# Mutating a minibinder against a DUF4318 domain-containing protein

The target was a DUF4318 domain-containing protein from the Terrabacteria group.

Target sequence: MTEPTYILIRESSNESGYTAHPFPTETSAYAAMDCMVESDTAAIETTYHLSPRVEQVSSYKTQLIFDTIIAESDMTVKITYSVYAIEK

Starting minibinder sequence: SLLERFIRAHRRLRRLRRRIQQEGLFEDEELLEEYYRVWEEVLRLADEIEADEELSRLFTIYRLKRGGAVVVQGENEAYVIPPRDDIYQ

Predicted starting complex, target first:
């Protein structure tokens, strides 16, 4: 395996932690981001019966956003996907 | 232990970030100062993990080019120290 040069970070406002996914190239990191956004969109549609919004917040950051009711409270859930270059 | 101190500081960092972002407290200078102090502390602890003979075998440290961000990656867990400006995201 080649040394990773980019890392994809996923964080959900409704989850306790991050996941981090290193990649050998910038292209592979962004391809993985697109795959995760698609997979998470499908999971949200199945779980909550709604379509989340997809917003490109910046050149390196994408968000999935949806509103739902959790524990009798209205909540906005944001899943943030960020790609960063790794310093040598 | 060093690892316990790192995990505790990282947890505090996440709680502060959530509180500031969810409650819109971007004008609370004392709270923001606390956030940046803990942010720097978590980074110092990550440096110590990287220098530790035992822990550096268990965790891979990725330093990111944006804003001093770091990922501390273990076999079954990851700890993300976000870029300094991430609080405004």
């Amino acid at each position: 395996m080649t040394e990773p040069t980019y890392i994809l970070i996923r964080e959900s406002s409704n989850e306790s932690g991050y996941t981090a996914h290193p990649f050998p190239t910038e292209t592979s990191a962004y391809a993985a981001m697109d795959c995760m956004v698609e997979s998470d969109t499908a999971a949200i549609e199945t779980t909550y019966h709604l379509s989340p919004r997809v917003e490109q917040v910046s050149s390196y950051k994408t968000q999935l956003i949806f509103d739902t009711i959790i524990a009798e409270s209205d909540m906005t859930v944001k899943i943030t996907y960020s790609v960063y270059a790794i310093e040598k | 232990s060093l690892l316990e101190r790192f995990i505790r500081a990282h947890r505090r960092l996440r709680r502060l970030r959530r509180r500031i972002q969810q409650e819109g407290l971007f004008e609370d200078e004392e709270l923001l100062e606390e956030y940046y102090r803990v942010w720097e502390e978590v980074l110092r602890l990550a440096d110590e993990i990287e220098a530790d003979e035992e822990l550096s075998r268990l965790f891979t440290i990725y330093r990111l080019k944006r804003g001093g961000a770091v990922v501390v990656q273990g076999e079954n867990e990851a700890y993300v120290i976000p870029p300094r400006d991430d609080i405004y995201q």

None of these binders was made or tested, so every structure and every effect on binding is a computed prediction.

## The binder's strands and their neighboring loops

The first mutant, R14L/K65L/D86N, was predicted to bind the target far more loosely than the starting design. In the binder's first helix, R14 had formed a salt bridge with target E11, hydrogen-bonded to the backbone of target S16 and rested against target Y18. Loop residue K65 had shared a backbone hydrogen bond with target A85, while D86, in the binder's tail, had paired with target K61. The mutant could not be placed reliably on the target, so its contacts were unknown. Losing the charge pairs was a plausible cause, though no single mutation could be blamed. The starting design was kept.

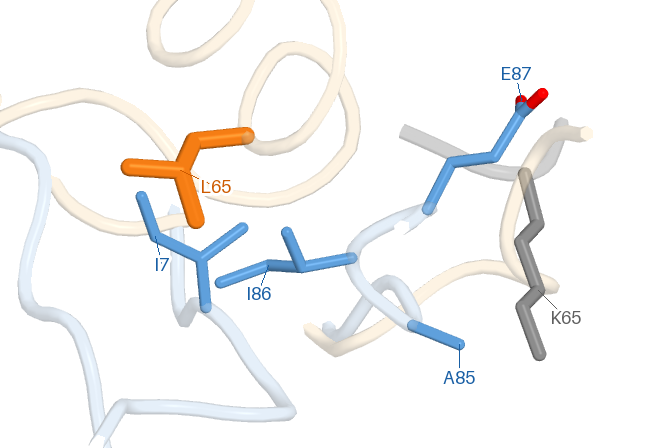
K65L is laid onto the starting pose, with the old side chain gray, the new one orange, and target I7, A85, I86 and E87 blue. Each close-up shows one of several predicted models, with close polar atoms joined by dashes; the text goes by what most predictions agree on, which may be fewer bonds.

With L64I/D86E, the binder was predicted to grip the target worse than the starting design. L64, in the first strand, had nestled against target I7, Y84 and I86. Isoleucine, which branches closer to the backbone, no longer reached target I86. The longer glutamate at binder position 86 kept the salt bridge with target K61 but came near the like charge of target E11. Poorer fit or repulsion could have outweighed a new hydrogen bond from binder R14 to the backbone of target E15.

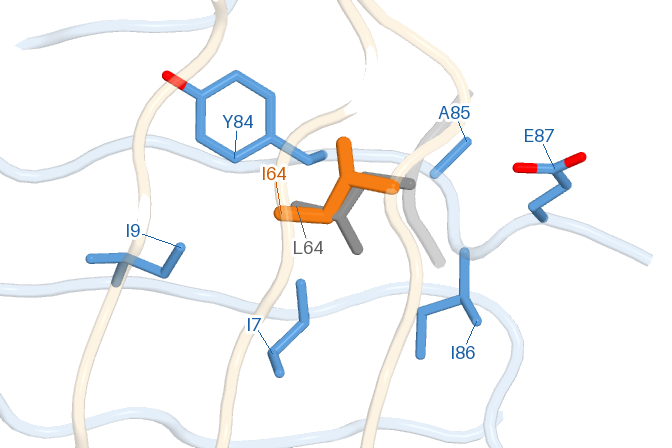
L64I is shown with target I7, I9, Y84 and I86.

After Y79A, predicted binding fell far below that of the starting design. This third-strand position had no lasting contact with the target as either tyrosine or alanine, although binder Y62 lost its packing against target P22. The contacts explained little of so large a drop. One possibility was that the tyrosine ring supported the binder's own fold.

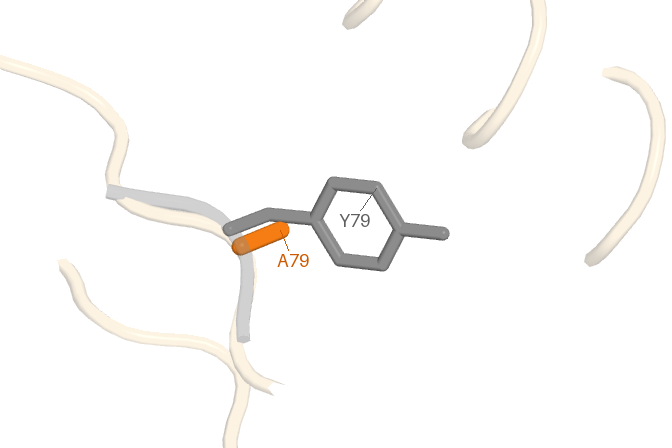
Y79A is shown, with no target residue near enough to draw.

Following L64I/R66L/A78I, computed binding was reduced, and the starting design stayed in place. Binder I64 again missed target I86. Leucine at loop position 66 lay against target Y60 and Y84, as arginine had, and isoleucine at third-strand position 78 pressed on target Y18 and A20, which alanine had only grazed. The added packing did not rescue the combination, and the individual effects could not be separated.

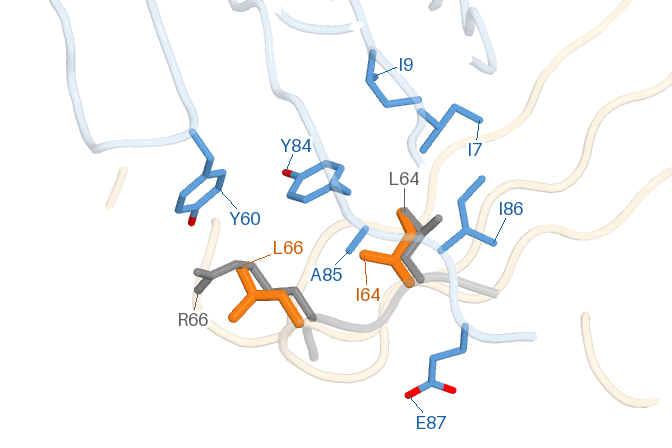
L64I and R66L are shown with target I7, Y60, Y84 and I86.

R66Q alone also sent predicted affinity down from the starting level. Glutamine stayed against target Y84 but lost target Y60. Arginine's long side chain and flat, charged tip suit aromatic rings, so the shorter, neutral replacement may have been a poorer partner for these tyrosines.

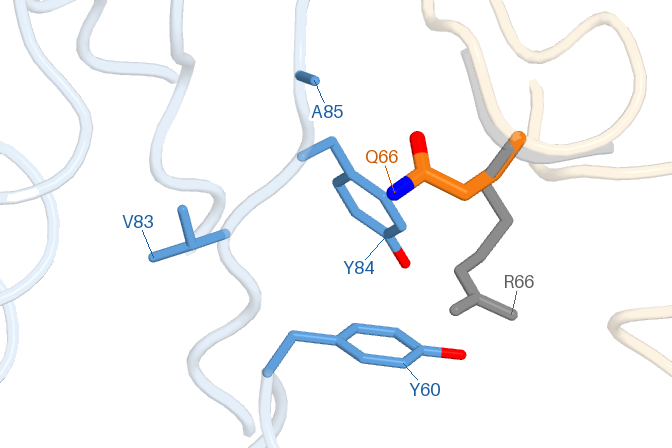
R66Q is shown with target Y60, V83, Y84 and A85.

## The helices and the target segment around E11

The H10A/Q22N/I81V mutant was predicted to bind more tightly than the starting design, and it became the best design so far. Positions 10 and 22 lay in the binder's first helix and position 81 in its third strand, and none touched the target consistently before or after. The difference appeared at binder R14, which now packed against target E11 and hydrogen-bonded to the backbones of target S12 and E15. The mutations may have helped the helix settle against this segment, but the credit belonged to the set, and all three were carried forward.

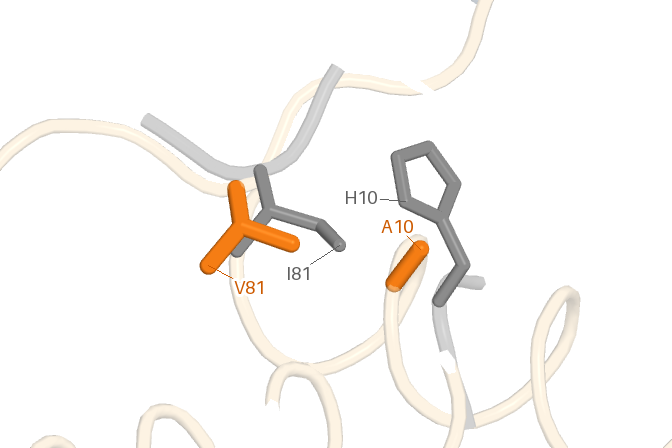
H10A and I81V are shown, with no target residue close enough to appear.

With R18K, the binder was expected to grip about as well as the best design so far, and the mutation was not kept. Lysine at this first-helix position preserved arginine's hydrogen bond to the backbone of target S13, while binder R14 lost its packing against target S16. Either long, positive side chain seemed able to serve as the donor.

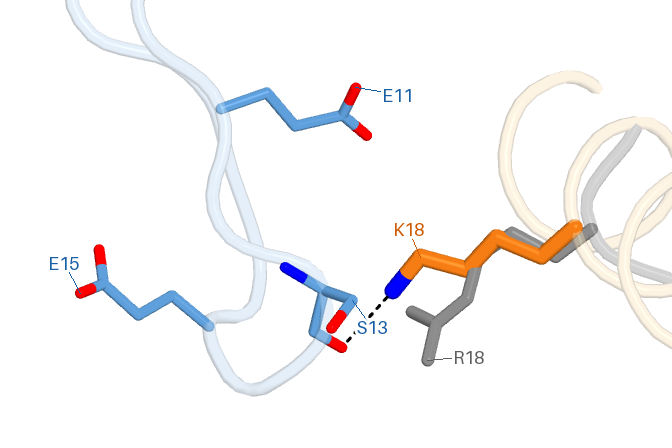
R18K is shown with target E11, S13 and E15.

Binding after W39R/E50A improved, at least in the prediction, and this mutant became the best design so far. Both positions sat in the binder's second helix, where neither the old nor the new residues held on to the target. The pair replaced a bulky aromatic group and made the binder more positive overall, which might suit a target with a net negative charge, but the contacts offered no explanation.

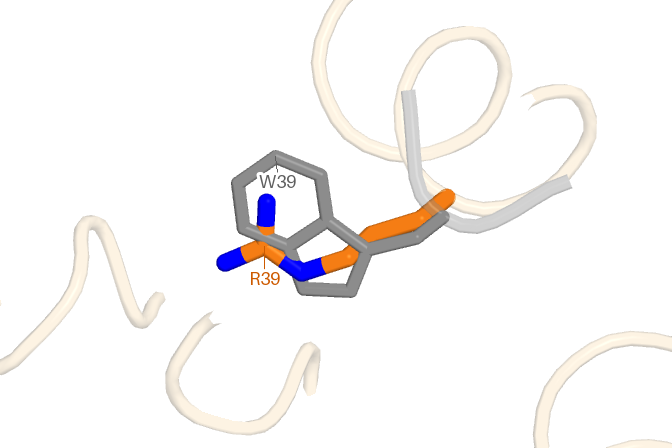
W39R is shown, with no target residue within drawing range.

## The sheet face and the helix beside it

Following A78V, modelled binding was essentially unaltered, so alanine stayed. In the best design so far, binder A78 had leaned on target T19, whereas valine lay against target Y18 and A20. Binder Q73 gained a hydrogen bond to the backbone of target A20, and binder R14 lost its bond to the backbone of target S12. There appeared to be room for a slightly larger side chain, but no net reward.

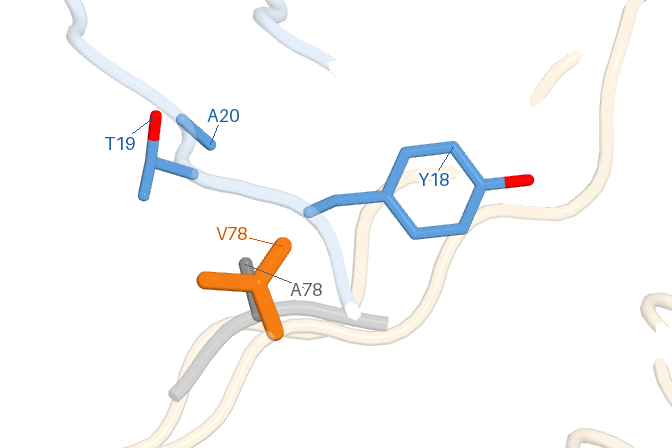
A78V is shown with target Y18, T19 and A20.

L64I/V80Y lowered predicted affinity relative to the best design so far. Binder I64 once more lost target I86. In the third strand, V80 had sat against target I9 and Y18, and tyrosine kept those contacts while adding packing and a hydrogen bond with target Y84. Binder R18 also gained a bond to the backbone of target E15. However, binder R14 lost its salt bridge and packing with target E11, and binder K65 stopped packing against target A85. The large ring may have won local contacts by unsettling others, though L64I could also have caused the decline.

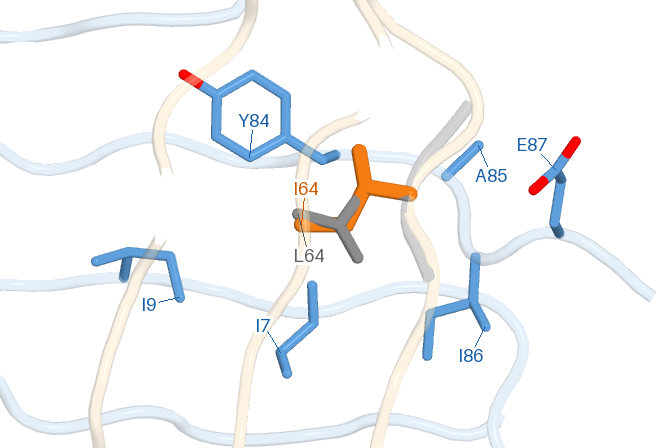
L64I is shown beside target I7, I9, Y84 and I86.

The R17K/L64K/K65R mutant was predicted to bind far more loosely than the best design so far. Beforehand, first-helix R17 had made a salt bridge with target E11, L64 had covered target I7, Y84 and I86, and binder K65 had run along target A85, I86 and E87. Afterward, no trustworthy arrangement of the complex emerged. L64K was the natural suspect, since it put a charge against a hydrophobic patch while the other mutations conserved charge, but it was never tried alone.

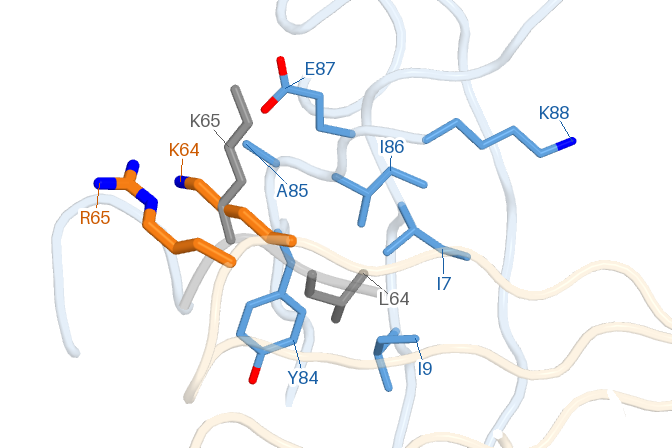
L64K and K65R are shown with target I7, Y84, A85, I86 and E87.

With R15E, the computed grip was about the same as that of the best design so far, and the mutation was left behind. Neither side chain at this first-helix position engaged the target steadily. That probably explained why a charge reversal was tolerated right beside R14, since consecutive residues in a helix point in different directions.

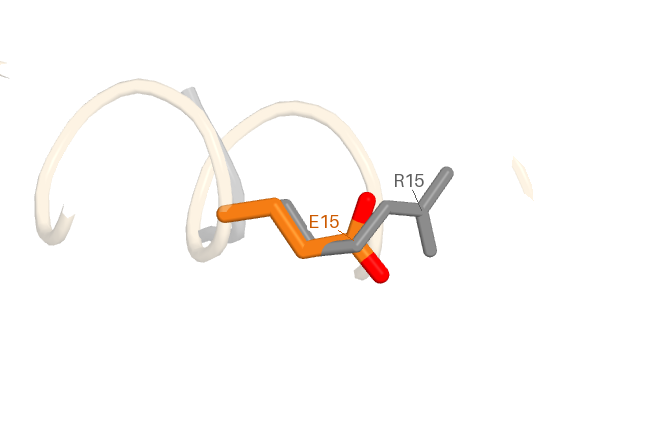
R15E is shown, with no target residue near enough to draw.

After R63Q/A78Q/V80A, binding was predicted to be greatly reduced from the best design so far. First-strand position 63 kept its hydrogen bond with target E87, which ran between backbones and needed no particular side chain. Binder position 78 traded target T19 for A20, and alanine at binder position 80 retained target Y18 but fell short of target I9. New hydrogen bonds, from binder R14 and Q73 to the backbones of target G17 and A20 respectively, did not compensate. Lost hydrophobic packing was a likely contributor, although the mutations were not separated.

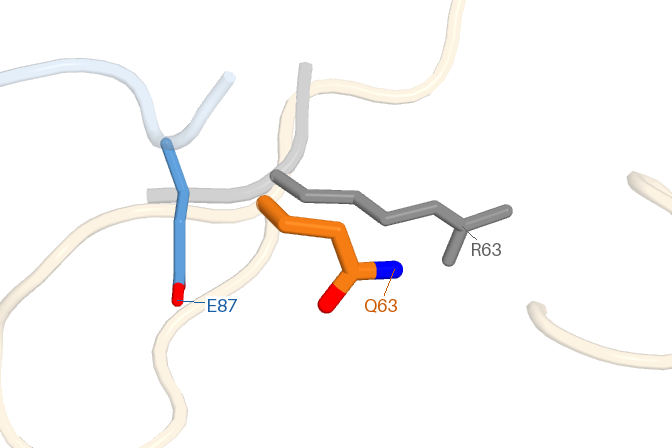
R63Q is shown with target E87.

Following L64I/Q73I, predicted binding was weaker than for the best design so far. Isoleucine at second-strand position 73 settled against target A20, which glutamine had scarcely reached. Meanwhile, binder I64 lost target I7 and I86, keeping only target Y84, and binder K65 lost its packing against target A85. Every mutant containing L64I had fared worse, which suggested a preference for leucine's shape, although another mutation was always present.

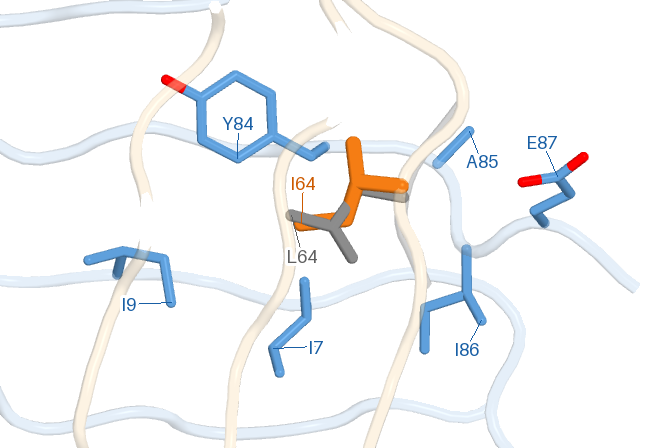
L64I is shown among target I7, Y84, A85 and I86.

V80S took predicted affinity below that of the best design so far. Serine stayed near target Y18 but lost target I9, as alanine had, while binder Q73 gained a hydrogen bond to the backbone of target A20. This mutation came alone, so the decline could be assigned to position 80. Together with the alanine and tyrosine mutants, it suggested that the site suited a medium-sized hydrophobic side chain.

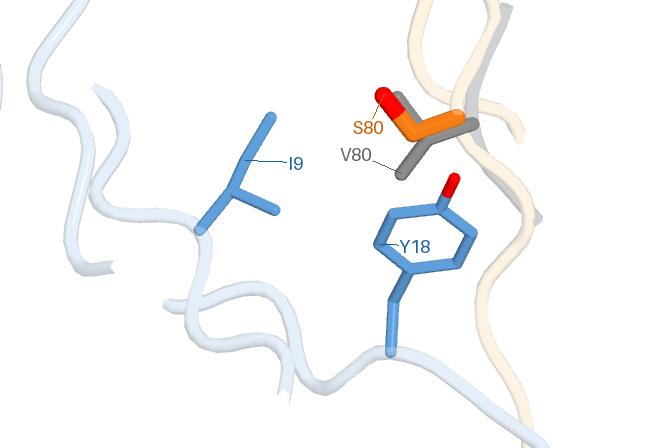
V80S is shown with target I9 and Y18.

## The tail and the edges of the interface

The R84A mutant was predicted to bind more tightly, and it replaced the best design so far. Binder position 84, in the tail loop, made no persistent target contact before or after, yet the packing elsewhere shifted. Binder V70 came against target I7 and I9, and binder N76 against target T19. In exchange, binder L64 left target I7 and I86, and binder K65 also left target I86. Removing the arginine may have let the sheet seat itself differently. The result also cautioned against treating the contact between binder L64 and target I86 as essential.

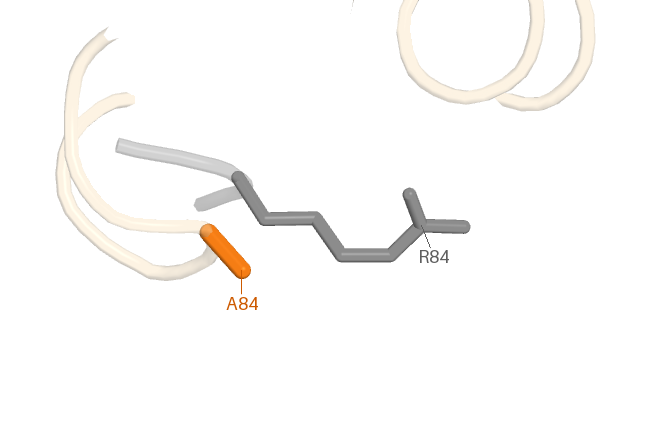
R84A is shown, with no target residue close enough to appear.

With R14I, the binder was predicted to grip about the same as this new best design, and arginine was retained. Isoleucine kept only the packing against target Y18, giving up the salt bridge with target E11 and the hydrogen bonds to the backbones of target S12, E15 and S16. Binder R18, a helical turn away, picked up the salt bridge and the bonds to target S12 and E15. A neighboring arginine thus seemed able to cover much of the loss.

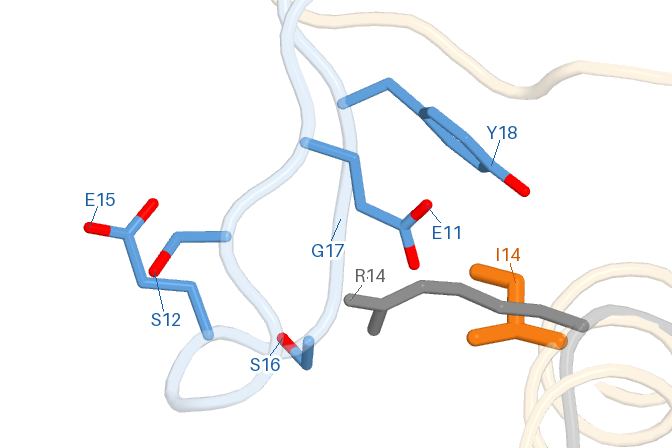
R14I is shown with target E11, S12, E15, S16 and Y18.

After K65F, predicted binding was much weaker than for the best design so far. Phenylalanine kept the backbone hydrogen bond and packing with target A85 and extended onto target I86 and E87. Binder L64 regained target I7 and I86, and binder R66 regained target Y60, but the packing that binder V70 and N76 had acquired with R84A disappeared. The ring may have drawn the binder back toward its earlier seating, although the contacts did not fully explain the size of the drop.

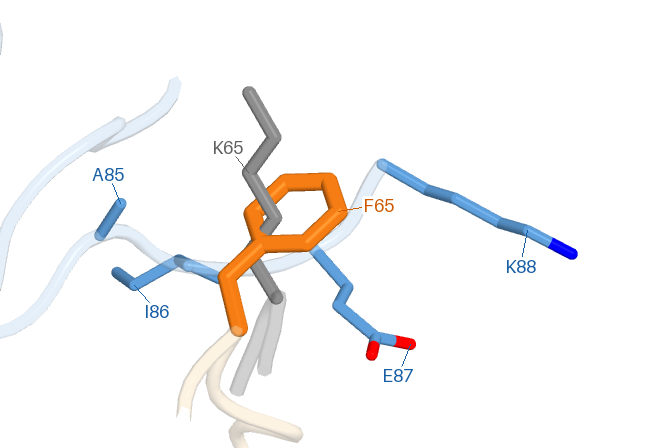
K65F is shown with target A85, I86, E87 and K88.

## The interface as a whole

The best design overall carried H10A/Q22N/W39R/E50A/I81V/R84A and was predicted to bind far better than the starting design.

Final sequence: SLLERFIRAARRLRRLRRRIQNEGLFEDEELLEEYYRVREEVLRLADEIAADEELSRLFTIYRLKRGGAVVVQGENEAYVVPPADDIYQ

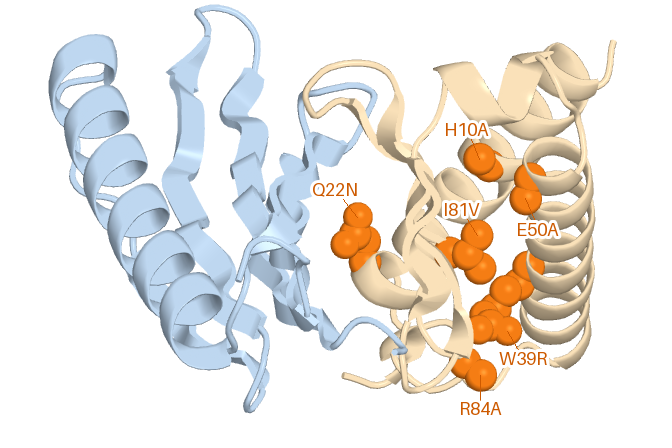
The whole final complex is shown with the target pale blue, the binder pale orange, and side chains that differ from the start as orange spheres.

The predictions favored a binder that covered the target's strands with well-fitted nonpolar groups. Binder V70 lay on target I7 and I9, V80 on target I9 and Y18, and the aromatic Y62 on target I7, P22 and I86. Binder L64 and P83 met target Y84. Valine was preferred at position 80, leucine appeared preferable at 64, and alanine sufficed at 78. Backbone hydrogen bonds flanked this surface, joining binder R63 and K65 to target E87 and A85, and binder N76 and A78 to target A20 and Y18.

Around that surface, the predictions favored complementary charges. Binder R14, R17 and R18 supplied long, positive hydrogen-bond donors for target E11 and the loop after it, with some apparent redundancy. The short, acidic D86 paired with target K61 and hydrogen-bonded to target Y60 and Y84, while binder Q89 rested on target Y60 and K61.

Single mutations argued against serine at binder position 80, phenylalanine at 65, alanine at 79 and, in the starting design, glutamine at 66. Combined mutations argued less directly against isoleucine or lysine at 64 and against removing several interface charges at once. Every retained mutation lay at a position without steady target contact, so the predictions favored preserving the contacting side chains and adjusting the residues around them.